An arginine just after the opening methionine marks this site on a bacterial DUF5615 domain-containing protein. It sits on a strand, in a surface that also draws on helices and loops, and the binder facing it is an antibody Fv.

Target sequence: MRILLDECIDRRFAKDIEGHEVLTVPQAGWAGIKNGELLSRAQLQFDTFVTMDRNLAFQQNIRQFTIAVIVLHAATNRLKDLRPLLPKLQLLLSTAPKGQVSSVGLD

Starting design: VH: QVQLQESGPGLVKPSQTLSLTCSFSGFSLSTPGGGVGWIRQPSGKGLEWLAHISSNDFKSYNPSLKSRLTISKDTSKNQVSLKITSVTAADTAVYFCAHITQPSRYYAYWGQGTLVTVSS VL: DIQMTQSTSSLSASVGDRVTITCRASQSVYKRLNWYQQKPGKAVKLLIYYTSRLASGVPSRFSGSGSGTDYTLTISSLQQEDFATYFCQQDYESTVTFGQGTKLEIK

Predicted structure:
Amino acid sequence: MRILLDECIDRRFAKDIEGHEVLTVPQAGWAGIKNGELLSRAQLQFDTFVTMDRNLAFQQNIRQFTIAVIVLHAATNRLKDLRPLLPKLQLLLSTAPKGQVSSVGLD
Amino acid sequence: QVQLQESGPGLVKPSQTLSLTCSFSGFSLSTPGGGVGWIRQPSGKGLEWLAHISSNDFKSYNPSLKSRLTISKDTSKNQVSLKITSVTAADTAVYFCAHITQPSRYYAYWGQGTLVTVSS
Amino acid sequence: DIQMTQSTSSLSASVGDRVTITCRASQSVYKRLNWYQQKPGKAVKLLIYYTSRLASGVPSRFSGSGSGTDYTLTISSLQQEDFATYFCQQDYESTVTFGQGTKLEIK
């Protein structure tokens, strides 16, 4: 999978996602580009957008895009709070449907 | 100006290892997002994708050939290499390397290709 | 593996004709469908990526369309330099596959 991490996510987390090609928004050259325009660009090159923005589905019609969106529910964007989500994230990356929002969090 | 050039042995004996080198200019694999792929074409036949290596060293291989393929890069030399072990006549083809600046696999820049013949 | 099928291996046409070349995937590729042109003794050339986006320097007489499993390349008014072999290719998975090619010949 080709995965784009939202710019607020610690770039070291990209290295923890094994078996995938992972870039951050700044690494793609898109720092500061938001939501709808970001997804319009990302869907041309990436399979999955990973973010912490819980409001994305309310702000955008995700069904119009050919990219899957995964929202991480963690206490902070710090690596120590993201790493516990990694097993569930890895499982979801293989099955997340395009044009839909899926969520990953500690129960 | 993006340019890619394939080089190889021309002739390889069956059961040996085929080694190919892609030398390129006009881009670097130290920049995130880009990559180089290898594609081959037997005479009179279609294109067969073999492997891809990205700037972050992510590698993908044609599943039917994976056990025989090794792709690697030397970023300081602007080179990507492909090895194919245990070659047979079925590996006779023109071999292309190609580049994309993004994590996709639609290759915007191609080399001219190099012919490799596997013959006893 | 996603199989790419170009049902027509060879097509004859005259300069000025409208030409359509088809490509079918064994499963949905979510518009991750690209078209290439190959002429004898020349480098392979990317024509269209992401179903319908023209690569740099490609004339506007080339267009692409499709969704799901069914995709088409159209040349609106065939020129002398357009006689070549055309390949479709999916990049939805990390493993790439090409169609077998459609050779466009002068009538």

All structures and binding effects described here are computed, and none is measured. Numbering is sequential along each chain; binder residues carry VH or VL, and all others are the target's. Each variant is compared with the incumbent, the best design so far.

At the start, VH Arg105 forms a salt bridge with Glu21, and VH Phe58 lies against Gly19, His20 and Glu21. The VL loops meet Arg2, Lys98, Thr66 and much of the stretch from Gln43 to Asp47.

## VL K31L + A55Q

What does VL K31L + A55Q, in CDR-L1 and CDR-L2, do to binding? Predicted affinity is about unchanged. Neither original residue has a steady partner on the target. VL Leu31 now rests against Thr66, while VL Gln55 stays out of contact. Elsewhere, VH Pro103 picks up Leu23, and VH Ser104 loses its hydrogen bond to the Gln45 backbone. These changes may offset one another, and the starting design remains the incumbent.

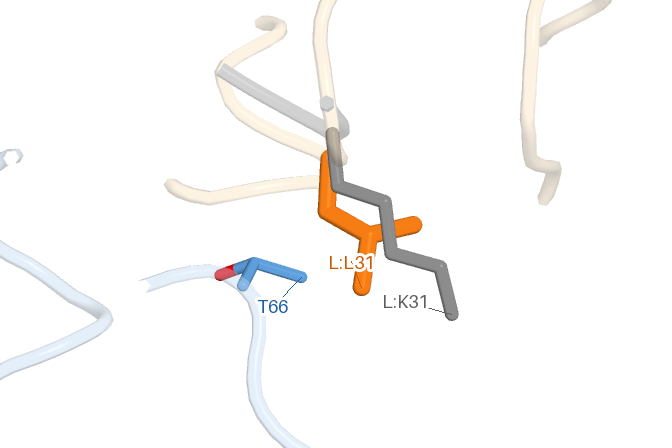
VL K31L beside Thr66, with the old side chain gray, the new one orange and the target's residues blue. These views use one predicted model apiece and draw its polar contacts as dashes; some don't hold up in repeat predictions, and the text doesn't count them.

## VL R53N

How does VL R53N, a shorter and neutral side chain in CDR-L2, fare? It leaves predicted binding essentially level and is not kept. VL Arg53 leans on Leu44, which the asparagine only grazes, and VH Pro103 again gains Leu23. The arginine has no salt bridge to lose, which may be why its charge is dispensable.

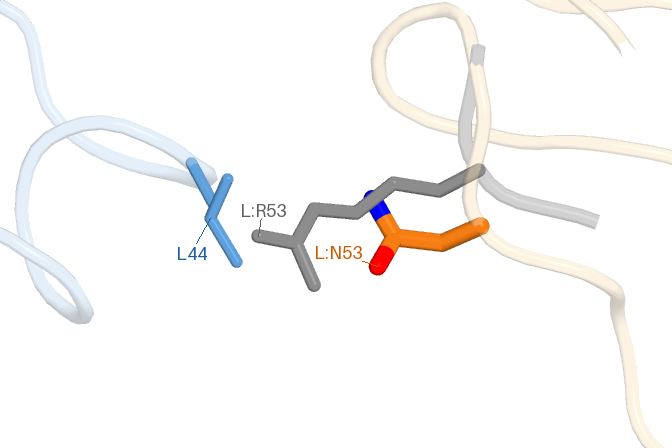
VL R53N next to Leu44.

## VH S54T

What follows when VH S54T adds a methyl group in CDR-H2? There is no appreciable predicted gain or loss. Serine and threonine both sit against Glu21, so the extra bulk appears tolerated in this setting. VH Pro103 gains Leu23, VH Ser104 loses its bond to the Gln45 backbone, and the incumbent stands.

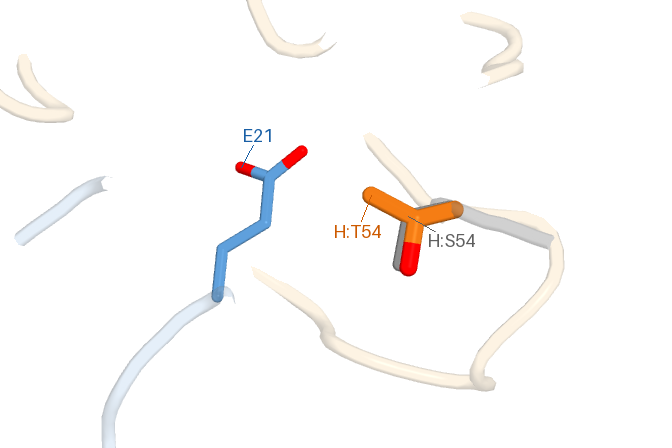
VH S54T next to Glu21.

## VH R105N

What is the effect of VH R105N in CDR-H3? Predicted affinity decreases sharply. VH Arg105 pairs with Glu21, and asparagine has neither the charge nor the reach to copy that salt bridge. The variant cannot be placed reliably on the target, so its contacts are unknown, but losing the charge pair is the likely cause. The arginine stays.

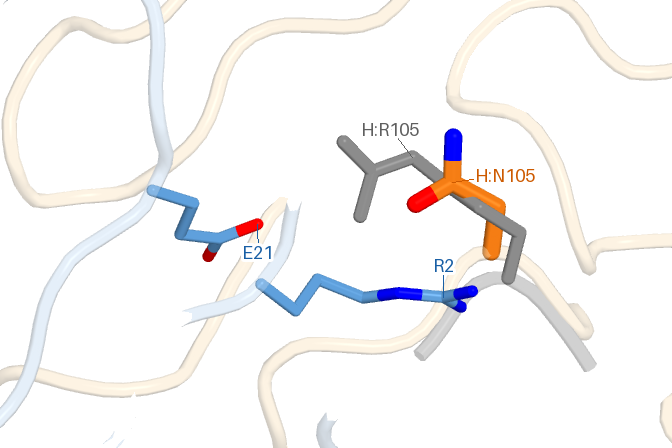
VH R105N with Arg2 and Glu21.

## VL Y30S + R32Y

How does the complex respond to VL Y30S + R32Y in CDR-L1? The pair is predicted to diminish binding and is dropped. In the incumbent, VL Tyr30 lies against Lys98. VL Arg32, although near the like-charged Arg2, forms a salt bridge with Asp47 and hydrogen bonds to the backbone of Gln43, Phe46 and Thr66. A tyrosine hydroxyl probably cannot replace that array of donors, but the variant's pose is uncertain and either mutation could contribute.

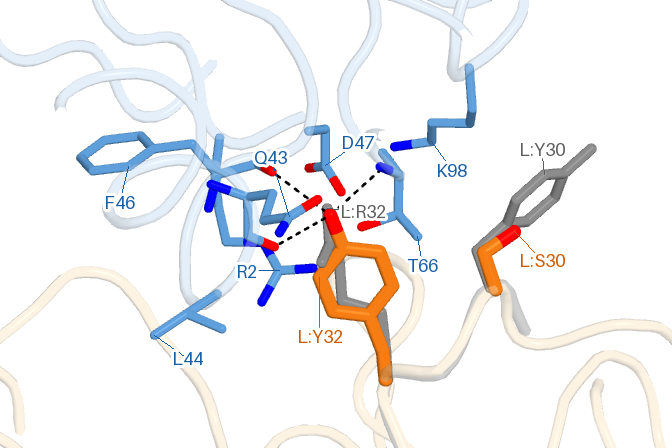
VL Y30S + R32Y among Arg2, Gln43, Phe46, Asp47, Thr66 and Lys98.

## VH N56S + S104T with VL Y30Q + R32W

What happens when VH N56S + S104T accompanies VL Y30Q + R32W? The result is a large predicted loss, and the incumbent holds. VH Asn56 in CDR-H2 only brushes Glu21 and Val22, while VH Ser104 bonds to the Gln45 backbone. The VL mutations remove both the ring beside Lys98 and the charge facing Asp47. Losing VL Arg32 is a plausible cause, though with no dependable pose the effects cannot be separated.

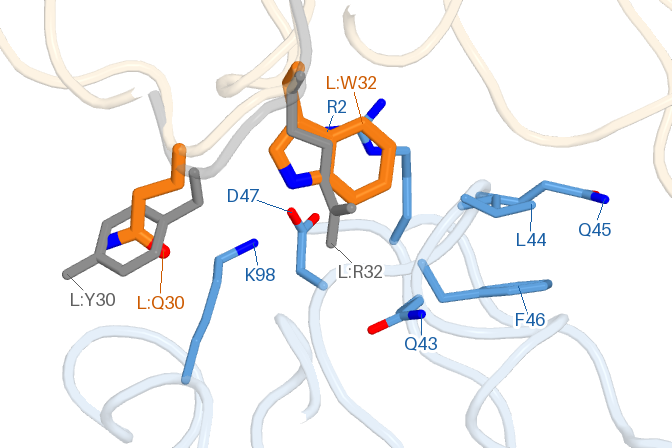
VL Y30Q + R32W with Arg2, Gln43, Phe46, Asp47 and Lys98.

## VL R32S + Y92E

Where does VL R32S + Y92E, a shift toward negative charge, lead? It is predicted to destabilize the complex severely and is discarded. VL Tyr92 in CDR-L3 rests on Lys98 and bonds to Arg2 through its own backbone. Glutamate might suit these basic neighbors, but serine seems too short to sustain the VL Arg32 network. No trustworthy pose emerges to show what either does.

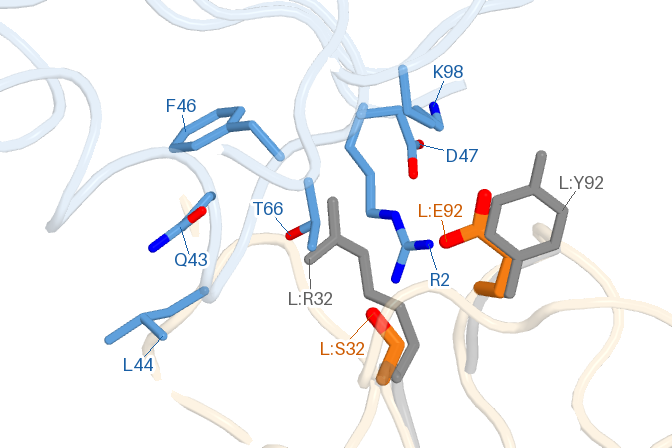
VL R32S + Y92E laid onto the incumbent's pose, with Arg2, Asp47, Thr66 and Lys98.

## VL Y92D

What does VL Y92D do on its own? Predicted affinity increases. The tyrosine's packing against Lys98 and backbone bond to Arg2 give way to a salt bridge from VL Asp92 to Lys98. Neighboring VL Asp91 gains a salt bridge with Arg2, and VH Ser104 shifts its bond from the backbone of Gln45 to that of Leu44.

The new charge pairs apparently outweigh having VL Asp92 near Asp47 and VL Arg32 near Lys98. This also hints that the previous loss owes more to VL R32S than to an acid at VL position 92, although glutamate is never tried alone. VL Y92D is carried forward.

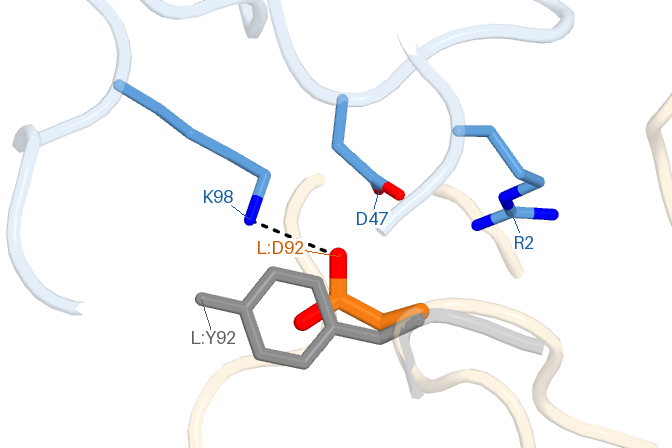
VL Y92D with Arg2, Asp47 and Lys98.

## VH S104H + VL Y50S

How does VH S104H + VL Y50S compare with the new incumbent? Predicted binding falls steeply, so neither mutation is kept. VH Ser104 bonds to the Leu44 backbone, while VL Tyr50 in CDR-L2 covers Gln43 and Leu44 and hydrogen bonds to Thr66. Histidine may crowd the first position and serine may leave a gap at the second, but the modelled pose is too uncertain to tell.

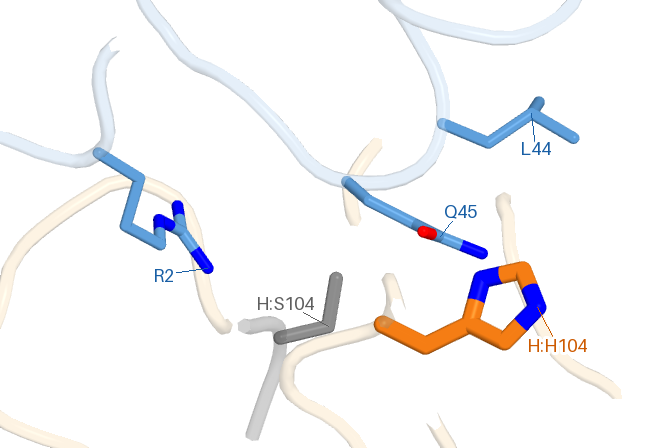
VH S104H laid onto the incumbent's pose, with Arg2, Leu44 and Gln45.

## VL E93K

What comes of reversing a CDR-L3 charge with VL E93K? The mutation is predicted to boost binding. VL Glu93 makes only glancing contact with Arg2, whereas VL Lys93 lies along Met1 and uses its backbone to hydrogen bond with Arg2 and Asp47. VH Pro103 also gains contact with Gln45. No new salt bridge appears, so the benefit may come from packing and a better seated loop. VL E93K joins the incumbent.

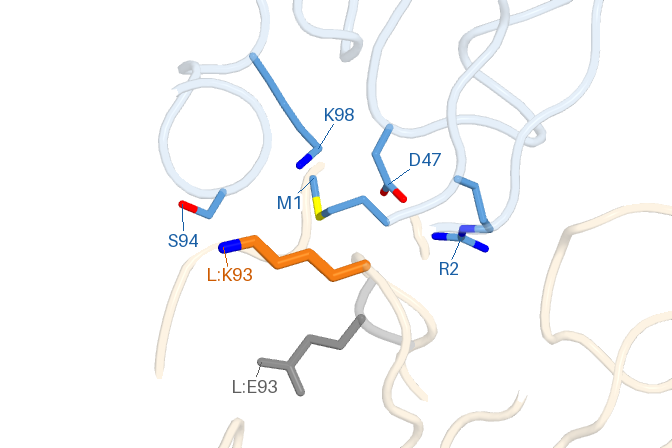
VL E93K with Met1, Arg2, Asp47 and Lys98.

## VL R32Q

What happens with VL R32Q, which keeps a polar side chain in CDR-L1? It brings a large predicted loss and is rejected. This variant isolates VL Arg32, with its salt bridge to Asp47 and its bonds to the backbone of Gln43, Phe46 and Thr66. Glutamine can donate hydrogen bonds, but it is shorter and uncharged, and no reliable pose results. The arginine's network seems worth far more than any relief from repulsion by Arg2 and Lys98.

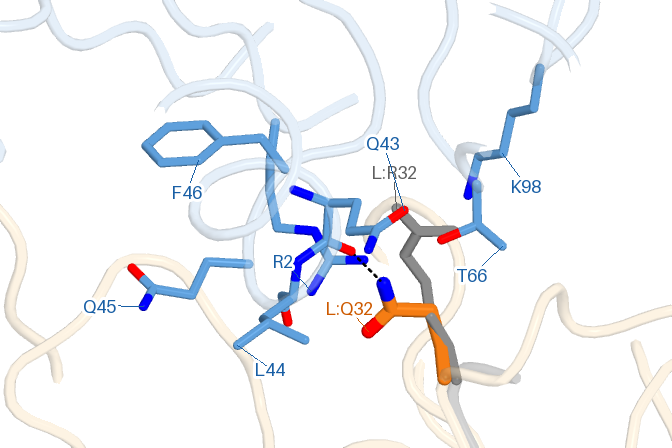
VL R32Q among Arg2, Gln43, Phe46, Thr66 and Lys98.

## VH G34N + Q102R + P103A with VL R53Y

What is the combined effect of VH G34N + Q102R + P103A and VL R53Y? Together they are predicted to stabilize the complex, and all are carried forward.

In CDR-H3, VH Gln102 simply rests on Gln45. The longer VH Arg102 reaches Ala28 and Trp30, hydrogen bonds to the Ala28 backbone, and bonds to Gln45 through its own backbone. VH Ala103 keeps the proline's contact with Phe46 but exchanges Arg2 and Gln45 for Glu21. VL Tyr53 covers Leu44 as the arginine does, and VH position 34 in CDR-H1 still has no steady partner.

Elsewhere, VH Pro32 meets Gln27, VH Ser54 gains a hydrogen bond to Glu21, and VH Arg105 is no longer near Arg2, while VL Lys93 loses its Met1 contact and Arg2 bond. The reach of VH Arg102 is an appealing explanation, but no single mutation can be credited.

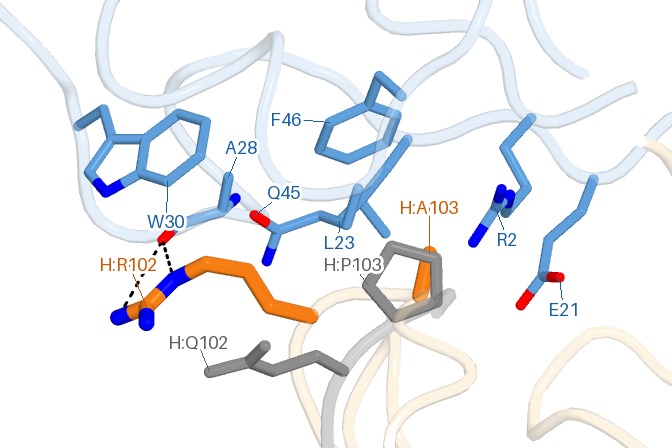
VH Q102R + P103A with Glu21, Ala28, Trp30, Gln45 and Phe46.

## VH S54T + A103T

How do the two threonines of VH S54T + A103T fare? Predicted affinity decreases greatly, and the incumbent is retained. VH Thr54 lacks the serine's hydrogen bond and scarcely reaches Glu21. VH Thr103 keeps Glu21 but loses Phe46, while VH Arg102 adds packing against Gln45. VH S54T is neutral in the starting design, where that hydrogen bond is absent, so the cost here could lie at either position.

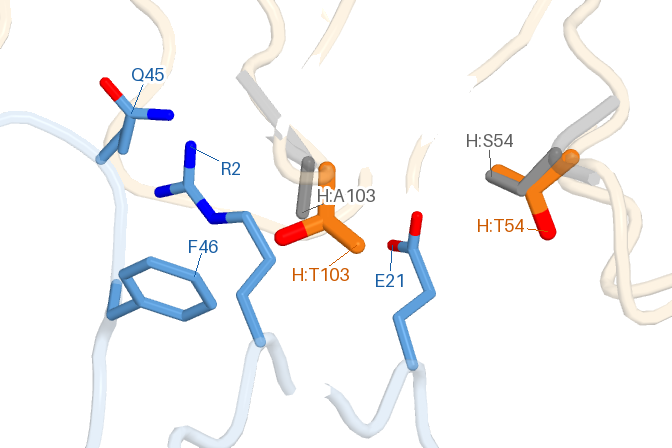
VH S54T + A103T with Arg2, Glu21, Gln45 and Phe46.

## VH G33W

What does VH G33W, a large ring in CDR-H1, bring? It is predicted to diminish binding strongly and is set aside. VH Gly33 just skims Leu23, whereas tryptophan spreads over Leu23, Gln27 and Ala28 and bonds to the Gln27 backbone. However, VH Pro32 loses Gln27, and VH Arg102 trades its packing against Ala28 and Trp30 for Gln45. The ring seems to displace contacts more valuable than those it makes.

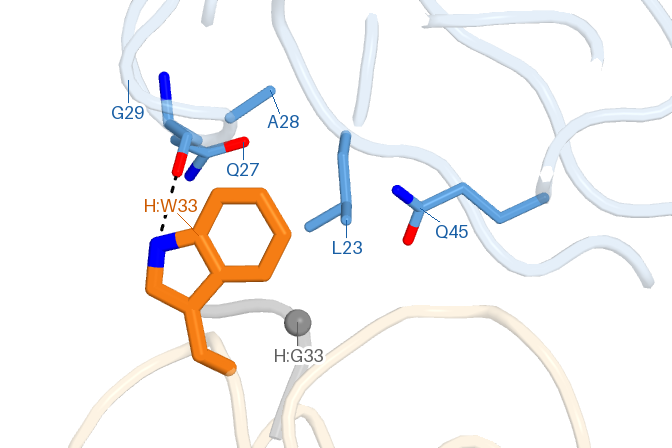
VH G33W with Leu23, Gln27, Ala28 and Gln45.

## VH R102P

What follows from VH R102P in CDR-H3? The predicted loss is large. Proline makes no steady target contact, so the arginine's links to Ala28, Trp30 and Gln45 vanish. VH Ala103 also leaves Glu21, and VH Arg105 comes up against Arg2. Proline lacks a backbone NH and restricts loop shape, so the damage may involve the main chain as well. VH Arg102 stays.

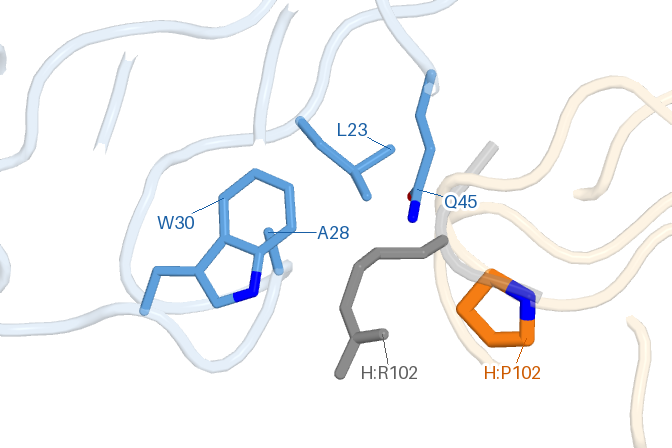
VH R102P with Leu23, Ala28, Trp30 and Gln45.

## VH I100S + VL S94G

What results from VH I100S + VL S94G, which trims side chains in CDR-H3 and CDR-L3? The pair yields a predicted gain and is adopted. VH position 100 has no steady target contact before or after, and VL position 94 goes from none to a faint touch on Arg2 and Asp47. Next door, VL Lys93 regains Met1 and makes a backbone bond to Asp47. Glycine may let that loop settle, but the direct contacts explain little, and neither mutation is tested alone.

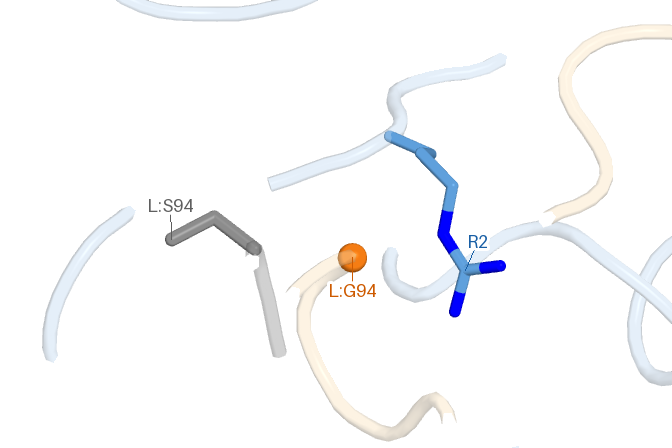
VL S94G near Arg2.

## The final design and what the target favors

This last incumbent is the best overall, with a large predicted gain over the start. It carries VH G34N + I100S + Q102R + P103A and VL R53Y + Y92D + E93K + S94G.

Final design: VH: QVQLQESGPGLVKPSQTLSLTCSFSGFSLSTPGNGVGWIRQPSGKGLEWLAHISSNDFKSYNPSLKSRLTISKDTSKNQVSLKITSVTAADTAVYFCAHSTRASRYYAYWGQGTLVTVSS VL: DIQMTQSTSSLSASVGDRVTITCRASQSVYKRLNWYQQKPGKAVKLLIYYTSYLASGVPSRFSGSGSGTDYTLTISSLQQEDFATYFCQQDDKGTVTFGQGTKLEIK

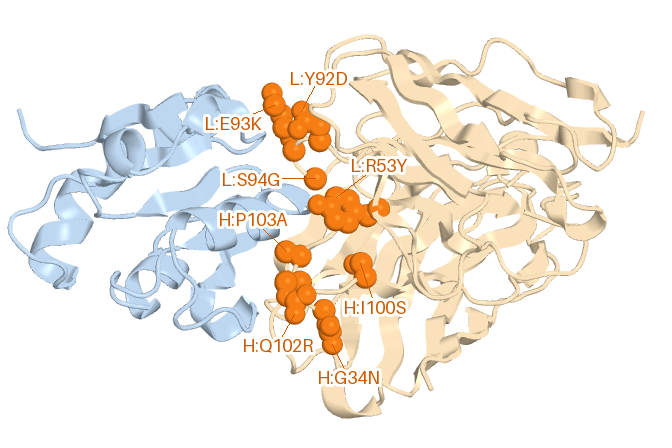
The whole final complex, with the target pale blue, the binder pale orange and side chains that differ from the start as orange spheres.

The predictions most clearly favor three arginines, each supported by a single mutation: VL Arg32 for Asp47 and the nearby backbone, VH Arg105 for Glu21, and VH Arg102 for Ala28, Trp30 and Gln45. They also favor aspartates at VL positions 91 and 92, facing Arg2 and Lys98, followed by a lysine against Met1.

Aromatic side chains supply packing in the modelled interface: VH Phe58 over Gly19 to Glu21, VL Tyr30 on Thr66 and Lys98, and VL Tyr50 on Gln43 and Leu44. None is tested alone. Small residues appear to suit VH positions 54, 103 and 104 and VL position 94, though that evidence comes from combined mutations. VL position 53 accepts varied side chains.

The predictions argue against replacing the three arginines, putting proline at VH position 102, or adding bulk at VH position 33, where new contacts come at the expense of established ones.